Designing a minibinder against UPF0235 protein DTO96_100854

The target is UPF0235 protein DTO96_100854 from Betaproteobacteria, possibly a single domain of it: MIYLQERGGDVWLQVHVQPGAKHTAWAGEYGERIKIRLNAPPVEGRANTALTVWLAQQFGCVARNVVVLKGELSRTKTVCFSGMAGQYEEMRDRIALALRG

The starting binder, our first reference, is: SEEDLEEIPIVIPADELLKESEREEVERKAKKIFPNVKVTPIKMKGVGRSALLFEIKIPKGEMSDEEIRRKAEKIVEEVLREKREKQ

Predicted complex (target, then binder):
Amino acid sequence: MIYLQERGGDVWLQVHVQPGAKHTAWAGEYGERIKIRLNAPPVEGRANTALTVWLAQQFGCVARNVVVLKGELSRTKTVCFSGMAGQYEEMRDRIALALRG
Amino acid sequence: SEEDLEEIPIVIPADELLKESEREEVERKAKKIFPNVKVTPIKMKGVGRSALLFEIKIPKGEMSDEEIRRKAEKIVEEVLREKREKQ
Repeated sequence: MIYLQERGGDVWLQVHVQPGAKHTAWAGEYGERIKIRLNAPPVEGRANTALTVWLAQQFGCVARNVVVLKGELSRTKTVCFSGMAGQYEEMRDRIALALRG
Repeated sequence: SEEDLEEIPIVIPADELLKESEREEVERKAKKIFPNVKVTPIKMKGVGRSALLFEIKIPKGEMSDEEIRRKAEKIVEEVLREKREKQ
């Protein structure tokens, strides 16, 4: 899974975010990234708040450990899950399952 | 030797926005443990918090990723504690 990588003690996710959606959801693979349709206005800060909260819910972690490492003002973002390297396989499997259904 | 170095990134969240002086203090403390380290600020202004990216070069097998993370976390906690004590 090219968009999900262990890096040190963390997991990094390469995303493409499309704001303005009715419901937040995984929206398939988009190049070397995973696409997320995000229920948030395209307003600075609102998208990153909605994204980090939603991702934390998807993997059962606290939002403070979800960091937009790169691309704060871009639709193309790198998200870091701080301290979650031991959970890489579960995270991979959760995404794979979500994309099948 | 140099060809046996690992380059390890570790991201440590902070629950608040950090000043440059606080980032510099974190880096100064980190260099006492990790002589070859760079600490880069990650500011999430819309979320009202930041994180620090530690980029560490150390000999392979010298320290586990878990131990590196624990030491980095402790440094950030110490600097944040000192910041609050100066209030």

All structures and binding effects below are computed, not measured.

1. With K74→A + K83→H, the complex is predicted to stay about as stable as before. Both positions lie in the binder's second helix, and neither makes lasting contact with the target before or after. Binder D15 stops packing against target R64, at no evident cost. The reference stays.

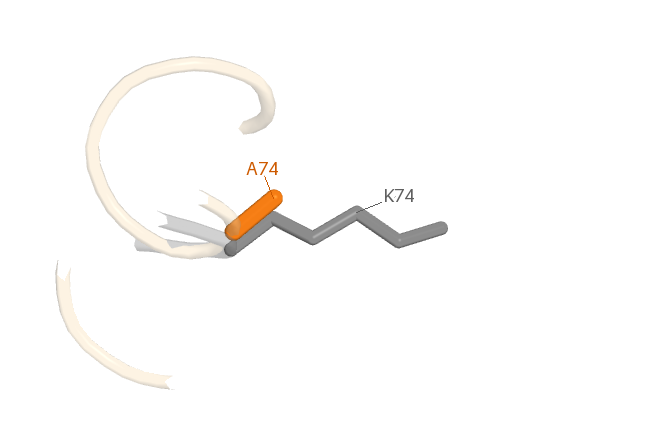
K74→A, with no target residue near enough to draw; close-ups show old side chains in gray, new ones in orange and target residues in blue. In every panel, a dashed line is a polar contact in that particular model; the description keeps to bonds found in a majority of the models.

2. The P9→N + I42→Y variant probably binds far less strongly. In the reference, binder P9 on the first strand rests against target R7 and W12, and I42 on the second strand against target V67 and L69. The variant cannot be placed reliably, so its contacts are unknown. A polar amide and a bulky phenol may suit these largely nonpolar contacts poorly. Neither change is kept.

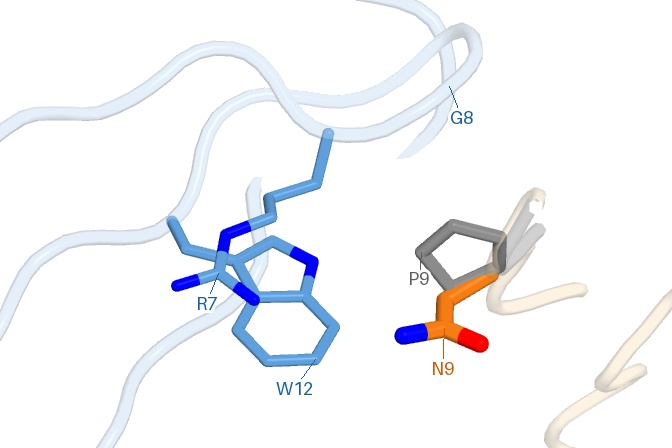
P9→N laid onto the reference pose, beside target R7, G8 and W12.

3. Our calculations indicate that R49→G + L53→M strongly disfavors complex formation. Binder R49, on the third strand, hydrogen-bonds to the backbone of target A63, R64 and V66 and lies against R64. Arginine's long, donor-rich side chain suits backbone carbonyls, whereas glycine makes no lasting contact. On the same strand, M53 trades leucine's contact with target L69 for W12. Either change could contribute, and both are dropped.

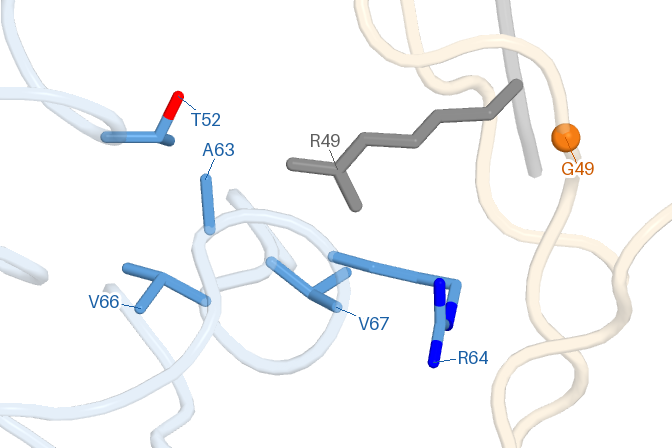
R49→G near target T52, A63, R64, V66 and V67.

4. Of the reference and the P9→V + L53→I variant, the better predicted binder is the reference, by far. Binder V9 keeps target W12 but loses R7, while I53 still meets target L69. Binder loop residue V47 also leaves target N48. These modest shifts hardly explain the drop, though shape may matter as much as hydrophobicity here.

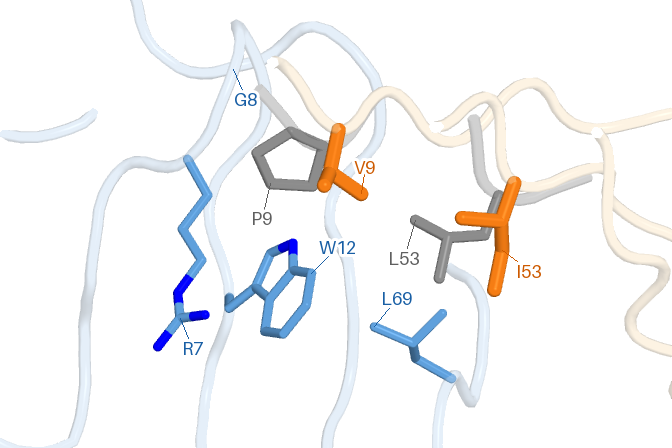
P9→V + L53→I with target R7, G8, W12 and L69.

5. For the K43→P + K86→R variant, predicted affinity falls. Binder position 43, on the second strand, only grazes the target with either residue, and position 86 in the second helix stays clear. Binder K45 gains a salt bridge to target E44, but binder M44 loses target V68 and V47 loses target N48. Proline may distort the strand that positions them. The reference stays.

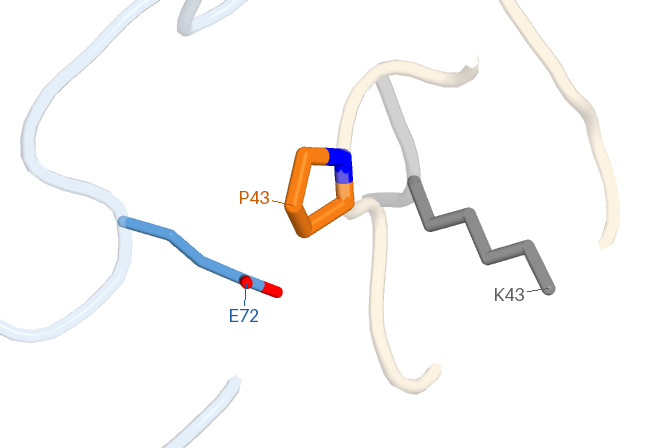
K43→P near target E72.

6. According to the structural model, P13→W + I42→W greatly decreases binding. Binder P13, on the first strand, normally sits against target R64 and S82, and I42 against target V67 and L69. No dependable arrangement emerges for the variant. Tryptophan may be too large at either site, and both changes are discarded.

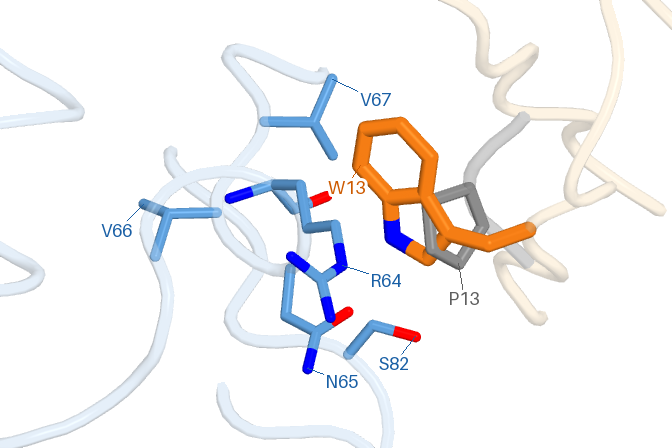
P13→W among target R64, N65, V66, V67 and S82.

7. Owing to I10→K + V47→T, the modelled complex weakens sharply. In the reference, binder I10 on the first strand touches target G8, and V47 touches target N48. The changes add charge and polarity at these contacts, but the variant's placement is too uncertain to reveal the cause. The reference stands.

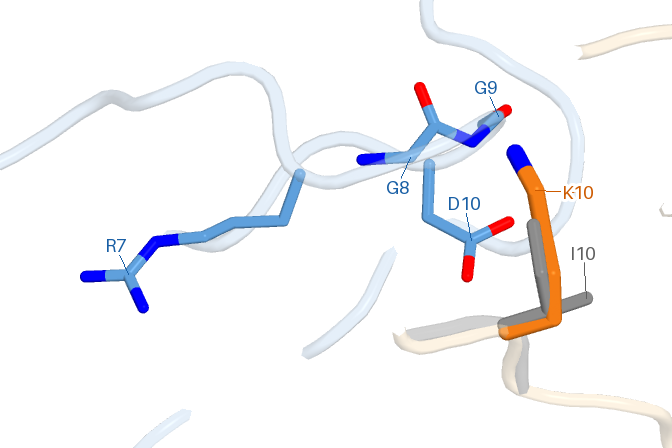
I10→K laid onto the reference pose, beside target R7, G8, G9 and D10.

8. The V47→N + R49→K variant probably binds much less strongly. Binder N47 lets go of target N48, and K49 only brushes target R64, without arginine's backbone hydrogen bonds. Since lysine keeps the charge, the reach and geometry of the guanidinium group may be what counts, although N47 could share the blame. Neither change is kept.

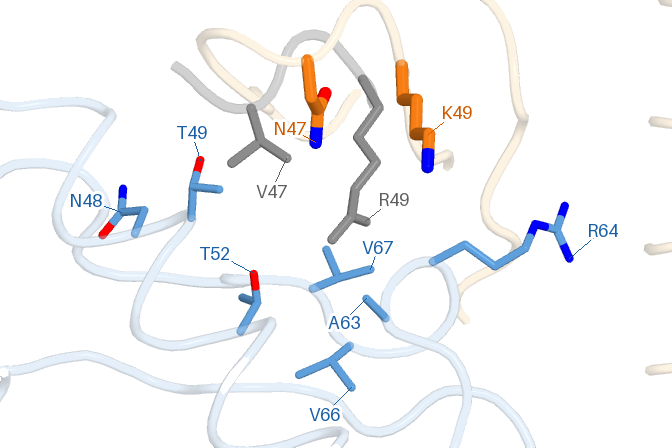
V47→N + R49→K with target N48, T49, T52, A63, R64, V66 and V67.

9. Our calculations indicate that I42→F + R49→G heavily disfavors the complex. Binder F42 retains target L69 but loses V67, and G49 again forfeits arginine's hydrogen bonds. New contacts, including a salt bridge from binder K45 to target E72, apparently cannot compensate. The reference is unchanged.

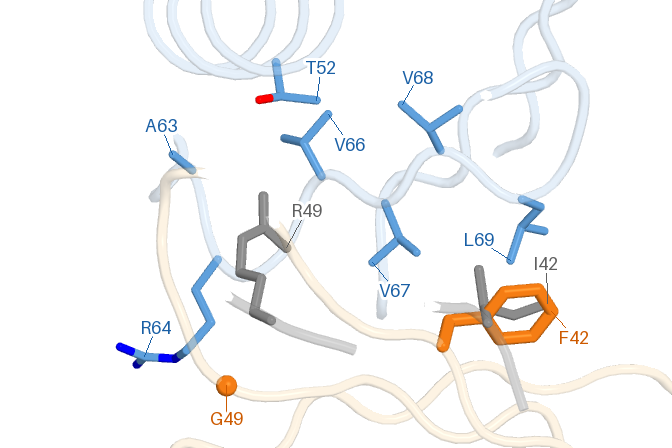
I42→F + R49→G with target T52, A63, R64 and V66 through L69.

10. Between the reference and the K43→M + R69→N variant, predicted binding is far stronger for the reference. Binder K43 scarcely reaches target E72, but R69, in the second helix, forms a salt bridge with target D10, hydrogen-bonds to S82 and rests on S82 and G83. Short, neutral asparagine cannot supply that bridge. This is a plausible cause, though the variant has no trustworthy pose to inspect.

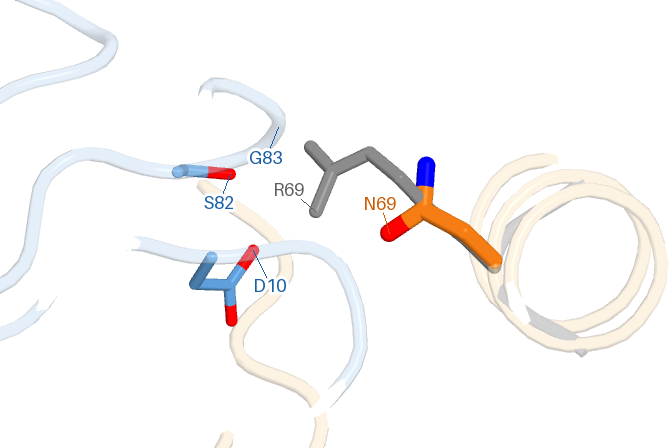
R69→N laid onto the reference pose, beside target D10, S82 and G83.

11. For the P41→L + K83→H variant, predicted affinity rises. Neither binder position contacts the target steadily, before or after, but binder V11 now reaches target L69. K83→H was part of a neutral pair in variant 1, hinting that replacing proline lets the second strand settle differently, though neither change is tested alone. This variant becomes the reference.

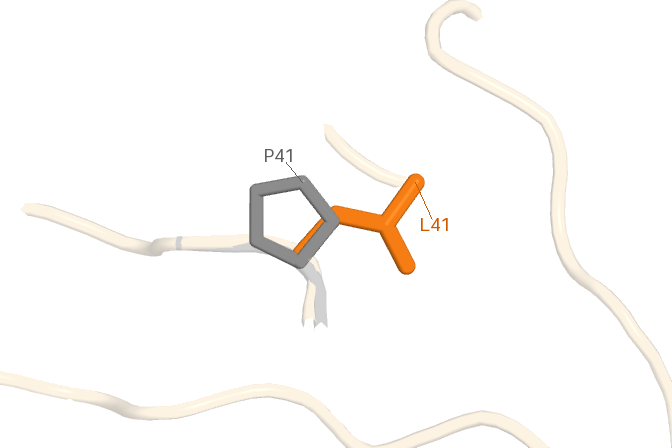
P41→L, with no target residue close enough to draw.

12. In the structural model, I42→V + R49→K decreases binding. Binder I42 now packs only on target L69, and the smaller valine does too. K49 merely skims target A63 and R64, and binder V47 shifts from target N48 to T49. The missing arginine hydrogen bonds are the likelier cause, and the reference stays.

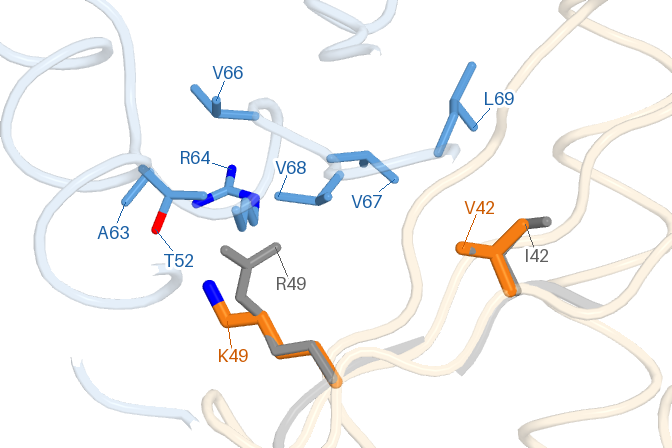
I42→V + R49→K with target T52, A63, R64 and V66 through L69.

13. With K45→Y + D65→K, the modelled complex holds about as well as before. Binder loop position 45 keeps its hydrogen bond to target E72, which runs through the backbone and so needs no particular side chain. Position 65, in the second helix, touches target G8 despite the reversed charge. Both sites seem tolerant, but the changes are not carried forward.

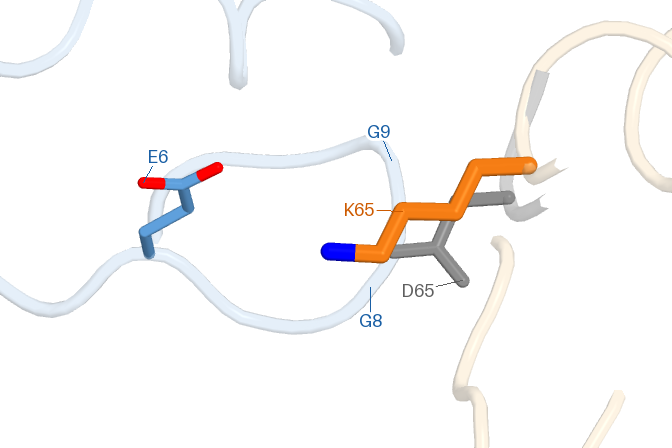
D65→K near target E6, G8 and G9.

14. The D15→L + R49→A variant probably binds far more weakly. Binder loop residue L15 still lies against target R64 but cannot form aspartate's salt bridge, and A49 is too short to do more than graze R64. The hydrogen bond from binder K45 to target E72 also goes. Losing both polar anchors around target R64 plausibly loosens the interface, and the reference stays.

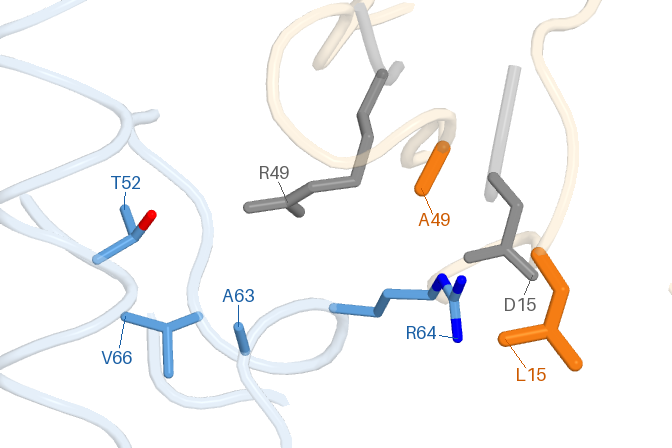
D15→L + R49→A with target T52, A63, R64 and V66.

15. Our calculations indicate that I12→V + R49→Y strongly disfavors association. On the binder's first strand, V12 loses isoleucine's faint touch on target S82. Y49 still hydrogen-bonds to the backbone of target A63 and V66, but not R64. Meanwhile binder P13, M44 and K45 lose target R64, V67 and E72, respectively. The rigid ring may force a poorer fit nearby. Both changes are dropped.

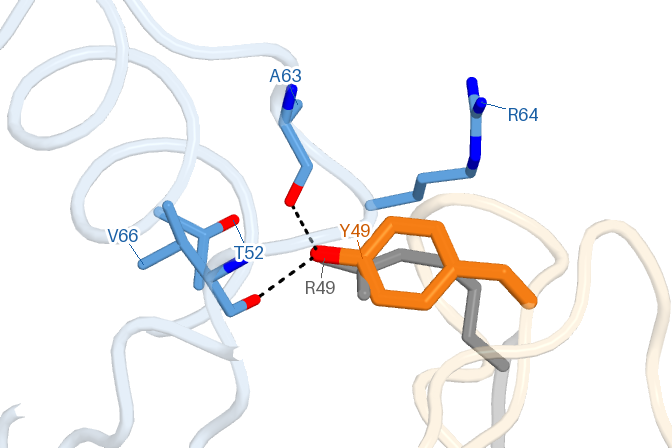
R49→Y near target T52, A63, R64 and V66.

16. Of the reference and the I10→T + D65→V variant, the better predicted binder is the variant. Binder T10 gives up target G8 and lightly touches D10, while V65 keeps aspartate's contact with target G8. Valine may suit that glycine loop by packing without a charge, although lysine was tolerated there and threonine's share is unknown. Both changes are kept.

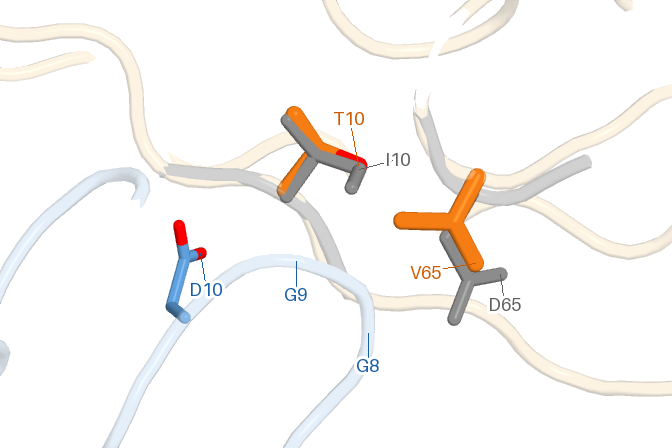
I10→T + D65→V with target G8, G9 and D10.

The best design carries I10→T + P41→L + D65→V + K83→H. It is predicted to bind far better than the start, with a confidently modelled interface: SEEDLEEIPTVIPADELLKESEREEVERKAKKIFPNVKVTLIKMKGVGRSALLFEIKIPKGEMSVEEIRRKAEKIVEEVLREHREKQ

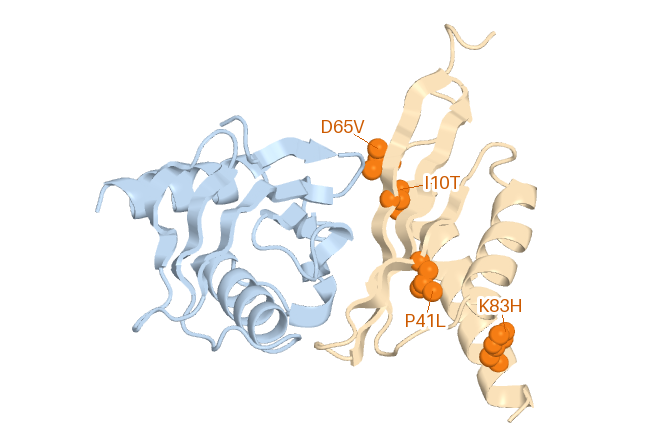
The final complex, with the target pale blue, the binder pale orange and the changed side chains as orange spheres.

The predictions favor arginine at binder position 49, hydrogen-bonding to the backbone of target A63, R64 and V66. Every variant replacing it fares worse, though each carries a second change. They also favor keeping binder R69 against target D10 and S82, and binder D15 against target R64.

Between these polar anchors, the modelled interface rests on nonpolar side chains of moderate size. Binder V11, I42, M44 and A51 cover the target strand from V67 to L69, and V11 adds backbone hydrogen bonds to target D10 and S82. Binder P9 meets target R7 and W12, and binder P13 meets target R64 and S82.

At the edges, the predictions favor binder L41 with H83 and T10 with V65, and they tolerate tyrosine at 45. They argue against aromatic rings at binder 13 or 42, proline at 43, and replacing P9, V47 or L53, with the caution that each was tested only in a pair.